Side-chain replacements in a nanobody modelled against diamine acetyltransferase 1-like

The target is diamine acetyltransferase 1-like from Liolophura japonica.

Target sequence: MSAEVTQVVIRPAEKADCAEIARLVKDLAEYDGHRDHAKLTKEELEEDGFGEDRWFYGFVAEDPNAVRSETDPPRLIGCAVYFMMYYSNEGRAVYMEDLFVSSEFRKKGIGKTLMKKVAQVGVDNNCVAMFFICLKHNTPSLAFYKRQGAEDLAETEAWRNLVLNRNDLEKLASS

Starting nanobody, numbered sequentially along the chain: EVQLVESGGGVVQPGGSLRLSCVASRIGKQPLPMAWYRQTPGNQRDWLATIKVLGLTYYADSVKGRFTVSRDNAKNTVYLQMNSLRPEDTALYYCRDLILLYWGQGTLVTVSS

Predicted structure:
Amino acid sequence: MSAEVTQVVIRPAEKADCAEIARLVKDLAEYDGHRDHAKLTKEELEEDGFGEDRWFYGFVAEDPNAVRSETDPPRLIGCAVYFMMYYSNEGRAVYMEDLFVSSEFRKKGIGKTLMKKVAQVGVDNNCVAMFFICLKHNTPSLAFYKRQGAEDLAETEAWRNLVLNRNDLEKLASS
Amino acid sequence: EVQLVESGGGVVQPGGSLRLSCVASRIGKQPLPMAWYRQTPGNQRDWLATIKVLGLTYYADSVKGRFTVSRDNAKNTVYLQMNSLRPEDTALYYCRDLILLYWGQGTLVTVSS
């Protein structure tokens, strides 16, 4: 067990986090070799996540080594971004848009804890499933998701479509 | 029910540009991750680009630098800006919903002199 895992604060995202969320999305895009894809700004995230029409929700992981400031939000090392959707003839579902953890903090259970938080939202809202997509060549992430009980519904040319059905969603949330 | 309608296809000379649109209609307003594909006769549909709800984009190597995907979530619309078009870009272009796995009917792009 790493002391860093026991010290990591995971909490709902707040408006003040949007600069750090934008940075994390840019860092992930650069890590994936898609740097020019990270065009989200702090202002766009503030409007879309915390304005009158909320388009996403999230959980964040605080850097346990960050110097705290009463005026600045803490540095972030991970986040999970999600929103509710209707699944046509079957009811409510959760769509997980993003799940990522900074490379220095990977393999310490932070990703699972963030995903578990999203799964609990799904369970609490009587969702029938959680849907998300993952790059097909991202073998470590696909293996991680399958260990959580995710089922691969469809392969596209670049992506896998993954689902946690209700039973596995409950199992993840309570694990 | 989800309906995806592509438009903006046409005939263009090599080196030219086109902008395709894909309008999604469905119960609920929540945008979903969307992708563009193209298909030539006798071949499988080829993935070109993906755009996630918050705007993160991914491109196939064959179109990176020439094609740009974007979205307007208020209009439930995804765009594909195609620049520096080549004869080999001639194809039927489709958009796709990556969560519910619906396809549009396609819009034809022809690149020829």

All structures and outcomes here are computed predictions, and none has been checked by experiment.

(1) With L56M in place, the binder is predicted to underperform the starting design. In the binder's CDR2, L56 rests against target V25 and A38. Methionine is also hydrophobic, but unbranched and more flexible. The candidate has no reliable modelled pose, so its contacts cannot explain the loss. The starting sequence remains the working design.

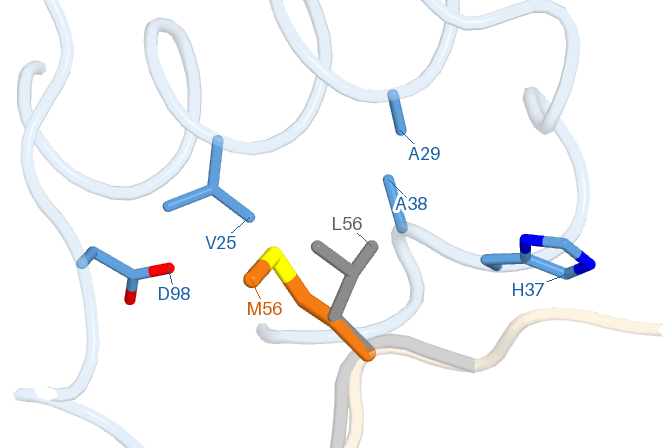
L56M overlaid on the earlier design's pose near target V25, A29, H37, A38 and D98, with the old side chain gray, the new one orange and target residues blue. Here and below, any dashes link polar atoms that lie close in one sampled model; some don't hold up in repeat predictions, and the text doesn't count them.

(2) L98Y is a large loss for predicted binding. Binder L98, in CDR3, lies against target I133 and makes a backbone hydrogen bond to target N161. The candidate cannot be placed with confidence. A bulky, rigid ring may not fit where the backbone is held so close to a target strand. Leucine stays.

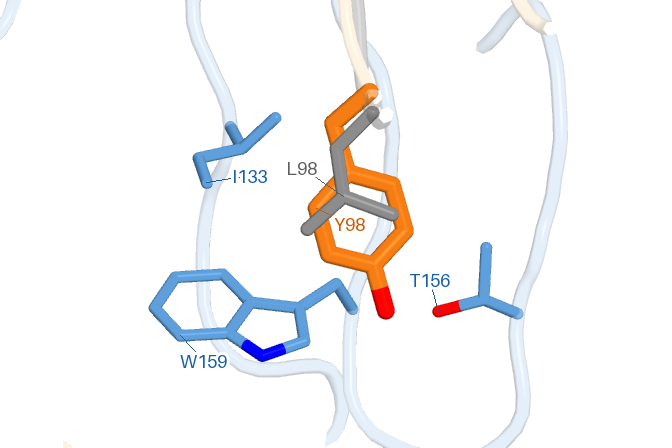
L98Y overlaid on the earlier design's pose, with target I133, T156 and W159.

(3) For the T57N/Y59H candidate, we would expect binding on par with the working design's. Both original CDR2 residues contact H37 in a target loop. Afterwards, binder N57 only grazes target H34 and H37, and binder H59 has no persistent partner. The original contacts therefore seem to contribute little. Neither replacement is kept.

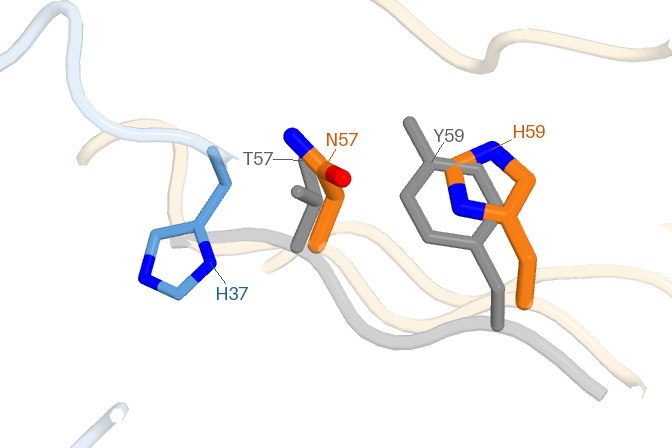
T57N/Y59H beside target H37.

(4) The next replacement is L56R, and predicted affinity is raised relative to the working design. Where leucine met target V25 and A38, arginine lies along the target's helical V25, L28 and A29, reaches D36 and forms a salt bridge with D98. Its long stem plausibly preserves nonpolar contact while its positive tip adds a charge pairing unavailable to leucine or methionine. Elsewhere, binder L54 gains contact with target F83, while binder W47 and V53 stop packing against target E157 and E97, respectively. This candidate becomes the working design.

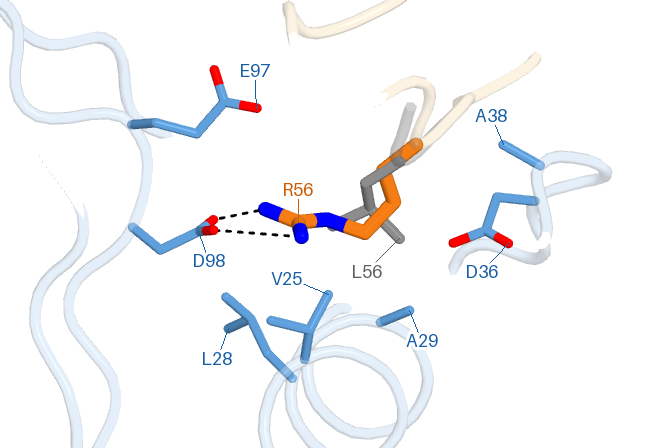
L56R among target V25, L28, A29, D36, A38, E97 and D98.

(5) Predicted affinity for the L32V/T57S candidate goes down sharply. Binder L32, in CDR1, sits against target M85, whereas binder T57 now only brushes target D36 and H37. Each replacement removes a carbon, and no dependable pose results. Shortening the better-packed leucine is the likelier cause, although this candidate cannot separate the two. Both are discarded.

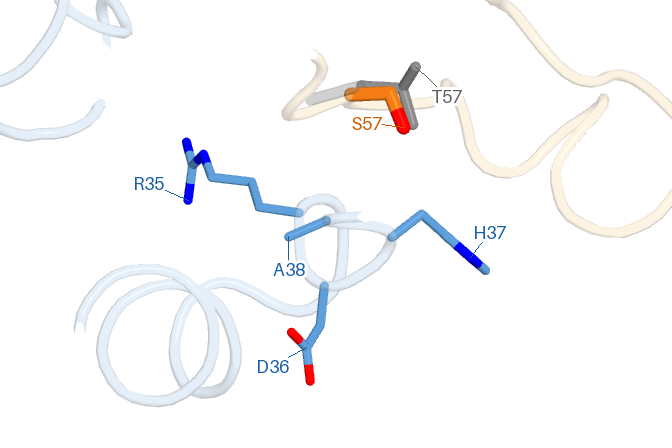
T57S near target R35, D36, H37 and A38.

(6) Carrying P31V, the binder is expected to bind the target much less readily. Its CDR1 proline lies against target W55, and the valine version yields no trustworthy pose. Proline both fits well against aromatic rings and restricts the backbone, so valine may sacrifice contact, loop shape or both. Proline is retained.

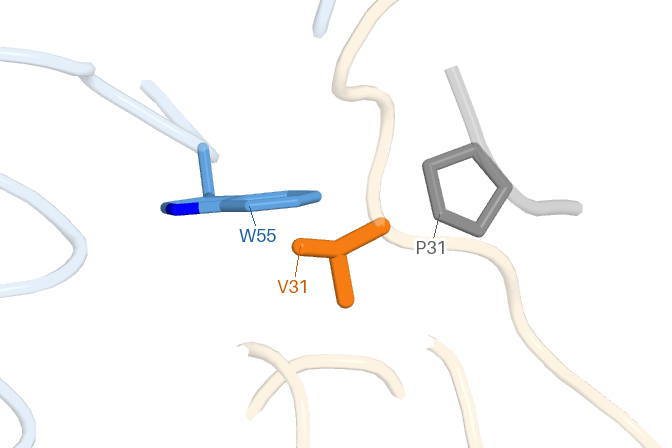
P31V beside target W55.

(7) With Q30W in place, the binder is predicted to fall far short of the working design. Binder Q30, in CDR1, makes only glancing contact with target W55, F83, M84 and M85. These nonpolar neighbours might seem to suit tryptophan, but the model finds no convincing placement. Light contact evidently need not mean room for a large ring, though crowding is only an inference. Glutamine stays.

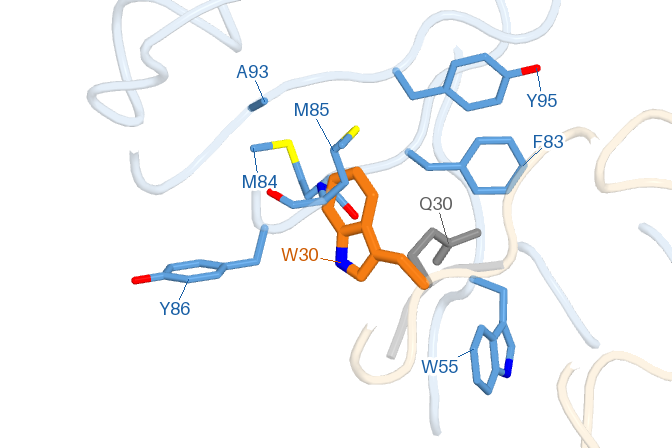
Q30W overlaid on the earlier design's pose, with target W55, F83, M84, M85, Y86, A93 and Y95.

(8) Y58L/L98D is a heavy loss for computed binding. Binder Y58, in CDR2, hydrogen-bonds to target D32 and nestles against D32, H34, L135 and W159. Leucine offers neither its hydroxyl nor its ring. In CDR3, aspartate puts a charge where binder L98 met the nonpolar target I133. Either change could be harmful, and the uncertain pose does not distinguish them. Neither is adopted.

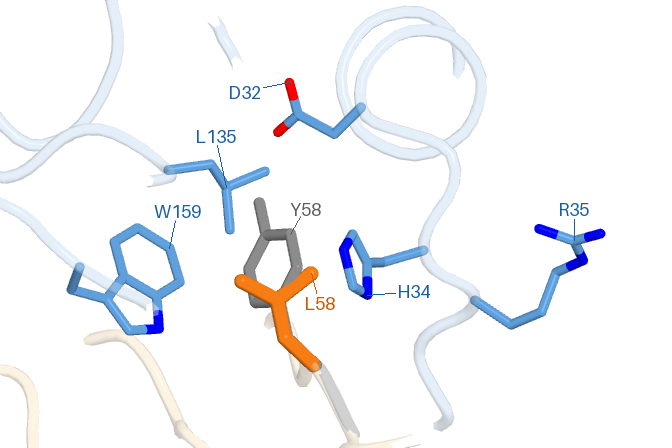
Y58L overlaid on the earlier design's pose, with target D32, H34, R35, L135 and W159.

(9) For the Y59D/R96L candidate, we would expect much stronger binding than the working design's. Binder position 59 trades its contact with target H37 for a faint one with H34. Binder position 96, in CDR3, only skims target T156 as either arginine or leucine. The new contacts arise in the binder's framework, where Y37 packs against and hydrogen-bonds to target T156, and W47 regains target E157. Removing the arginine may let this face settle closer, but the replaced residues' own contacts do not explain the gain, and neither can be credited alone. Both enter the working design.

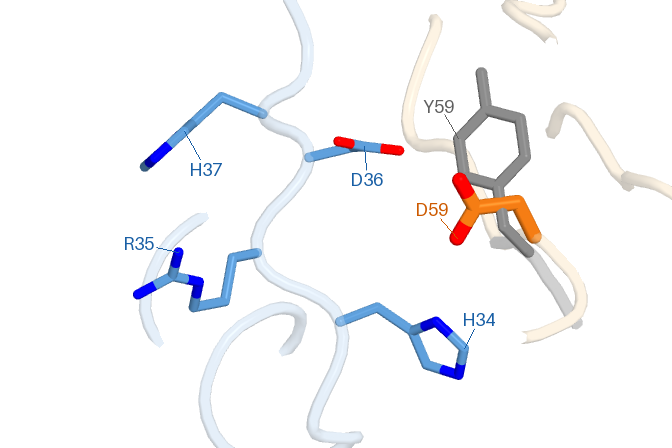
Y59D near target H34, R35, D36 and H37.

(10) In L32G/D59Y, predicted affinity is greatly lowered relative to the working design. Glycine removes the CDR1 side chain that now touches target M85 and Y95, and may also loosen the loop. Tyrosine restores the original residue at binder position 59, where aspartate scarcely meets target H34. No reliable pose emerges, and the pairing prevents a verdict on the reversion itself. The working design is unchanged.

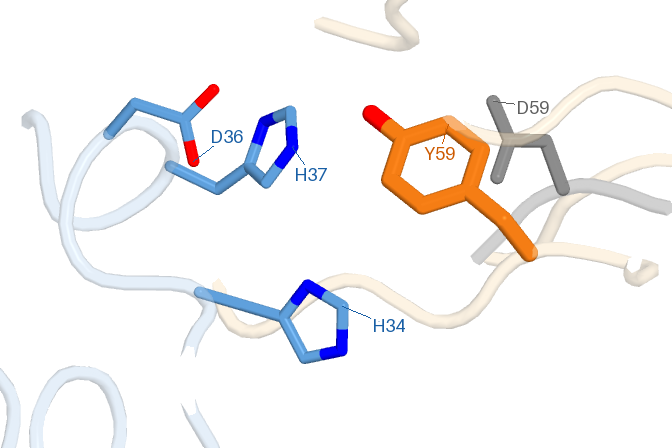
D59Y near target H34, D36 and H37.

(11) Predicted affinity for the K52G/L96V candidate drops steeply. Binder K52, in CDR2, forms a salt bridge with target D98, hydrogen-bonds to the backbone of target E97 and lies against E97 and I133. Binder L96 has only its slight contact with target T156. The candidate's placement is uncertain. Losing the lysine at this acidic patch is the more plausible cause, but it is not tested alone. Both replacements are dropped.

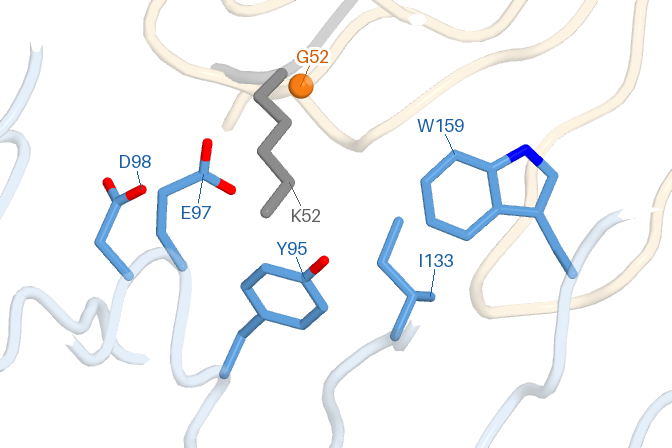
K52G among target Y95, E97, D98, I133 and W159.

(12) Bearing Y58L/L100F, the binder is modelled to bind far less readily. Binder L58 keeps contact with target H34 but loses D32, L135 and W159, including the hydrogen bond to D32. In CDR3, binder F100 meets target M85 and Y87, as leucine did. Binder K29, V53 and L54 gain contacts, while binder I27 and L32 lose some and the bond from binder Y37 to target T156 disappears. The pattern points toward position 58, without excluding an effect of the phenylalanine. The candidate is set aside.

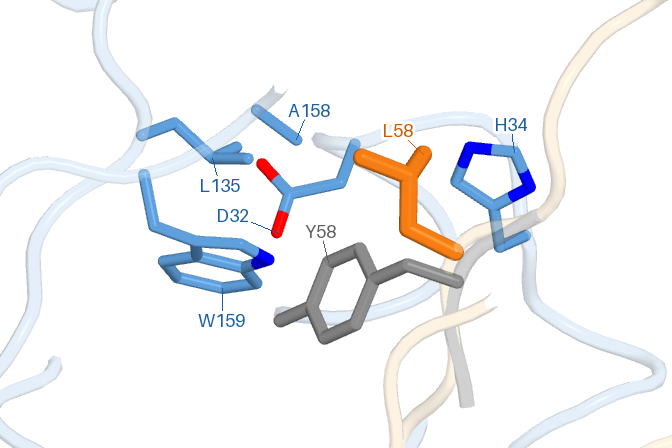
Y58L among target D32, H34, L135, A158 and W159.

(13) With L32V alone, the binder is predicted to underperform the working design by a wide margin. Valine still touches target M85 but no longer reaches Y95. Binder Y37, L98 and I99 also lose packing against target T156, W159 and F132, respectively. Leucine's length thus appears to help seat the wider interface, consistent with both earlier candidates that shorten this residue. Leucine remains.

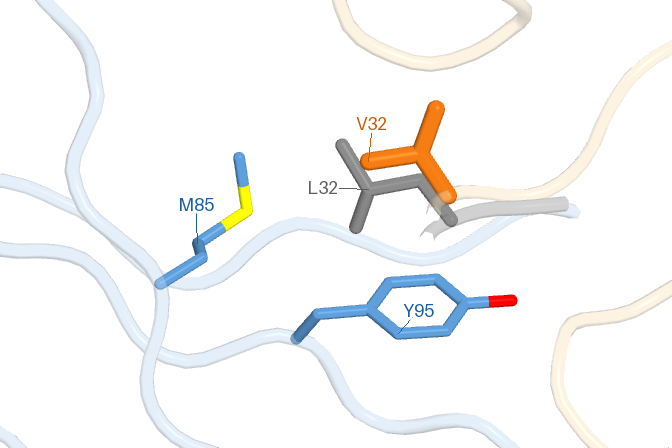
L32V beside target M85 and Y95.

(14) R56F is a large loss for expected binding. Binder R56 lies against target L28 and A29 and pairs with target D98. Phenylalanine cannot form that salt bridge, and the candidate lacks a credible pose. Together with the leucine and methionine results, this suggests that the site favors a long, positively charged side chain over hydrophobic bulk. Arginine is kept.

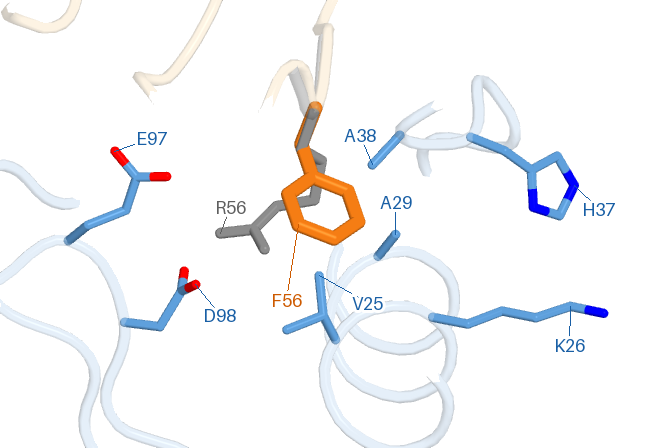
R56F overlaid on the earlier design's pose, with target V25, K26, A29, H37, A38, E97 and D98.

(15) For the Y58G candidate, we would expect far weaker binding than the working design's. Glycine removes the hydroxyl that bonds to target D32 and the ring that meets target H34, L135 and W159. No well-defined pose is found. This single replacement supports the importance of the tyrosine, which the paired Y58L candidates could only suggest. It is not adopted.

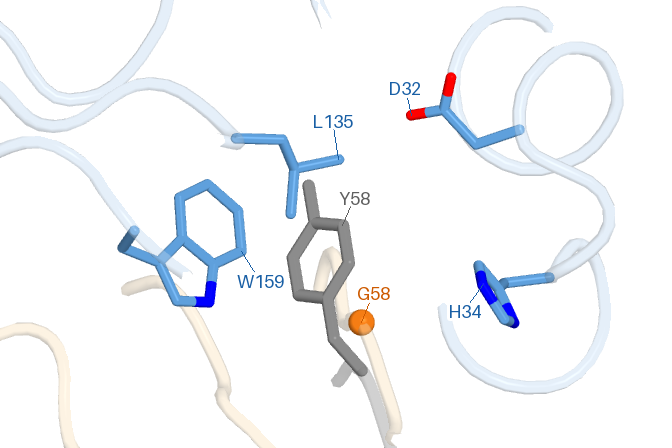
Y58G among target D32, H34, L135 and W159.

The best design overall is candidate 9, which carries L56R/Y59D/R96L. It has a confidently modelled interface and is predicted to bind far better than the starting nanobody.

Final sequence: EVQLVESGGGVVQPGGSLRLSCVASRIGKQPLPMAWYRQTPGNQRDWLATIKVLGRTYDADSVKGRFTVSRDNAKNTVYLQMNSLRPEDTALYYCLDLILLYWGQGTLVTVSS

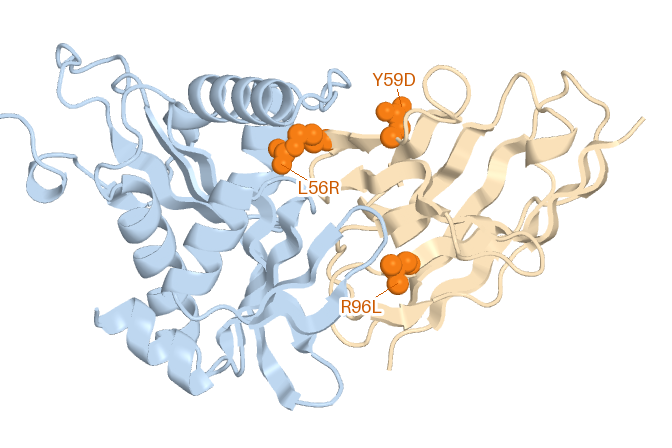
The whole final complex, with the target pale blue, the binder pale orange and the side chains that differ from the start as orange spheres.

Against this target, the predictions favor a CDR2 that brings positive charge to target D98, through binder R56 and probably K52. They also favor tyrosine at binder position 58, supplying a hydrogen bond to target D32 and a ring against H34, L135 and W159. In CDR1, they favor proline at 31 against target W55 and leucine at 32 to span target M85 and Y95. In CDR3, leucine at 98 suits target I133.

Backbone hydrogen bonds from binder V53 and L54 to target E97, and from binder L98 and I99 to target N161, complete the modelled core, with framework Y37 meeting target T156. Aspartate at binder position 59 and leucine at 96 are favored as a pair, although both touch the target only lightly. The changes to avoid, on these predictions, are large aromatics at binder positions 30 and 98, purely hydrophobic residues at 56, valine at 31, and shorter side chains at 32, 58 and probably 52.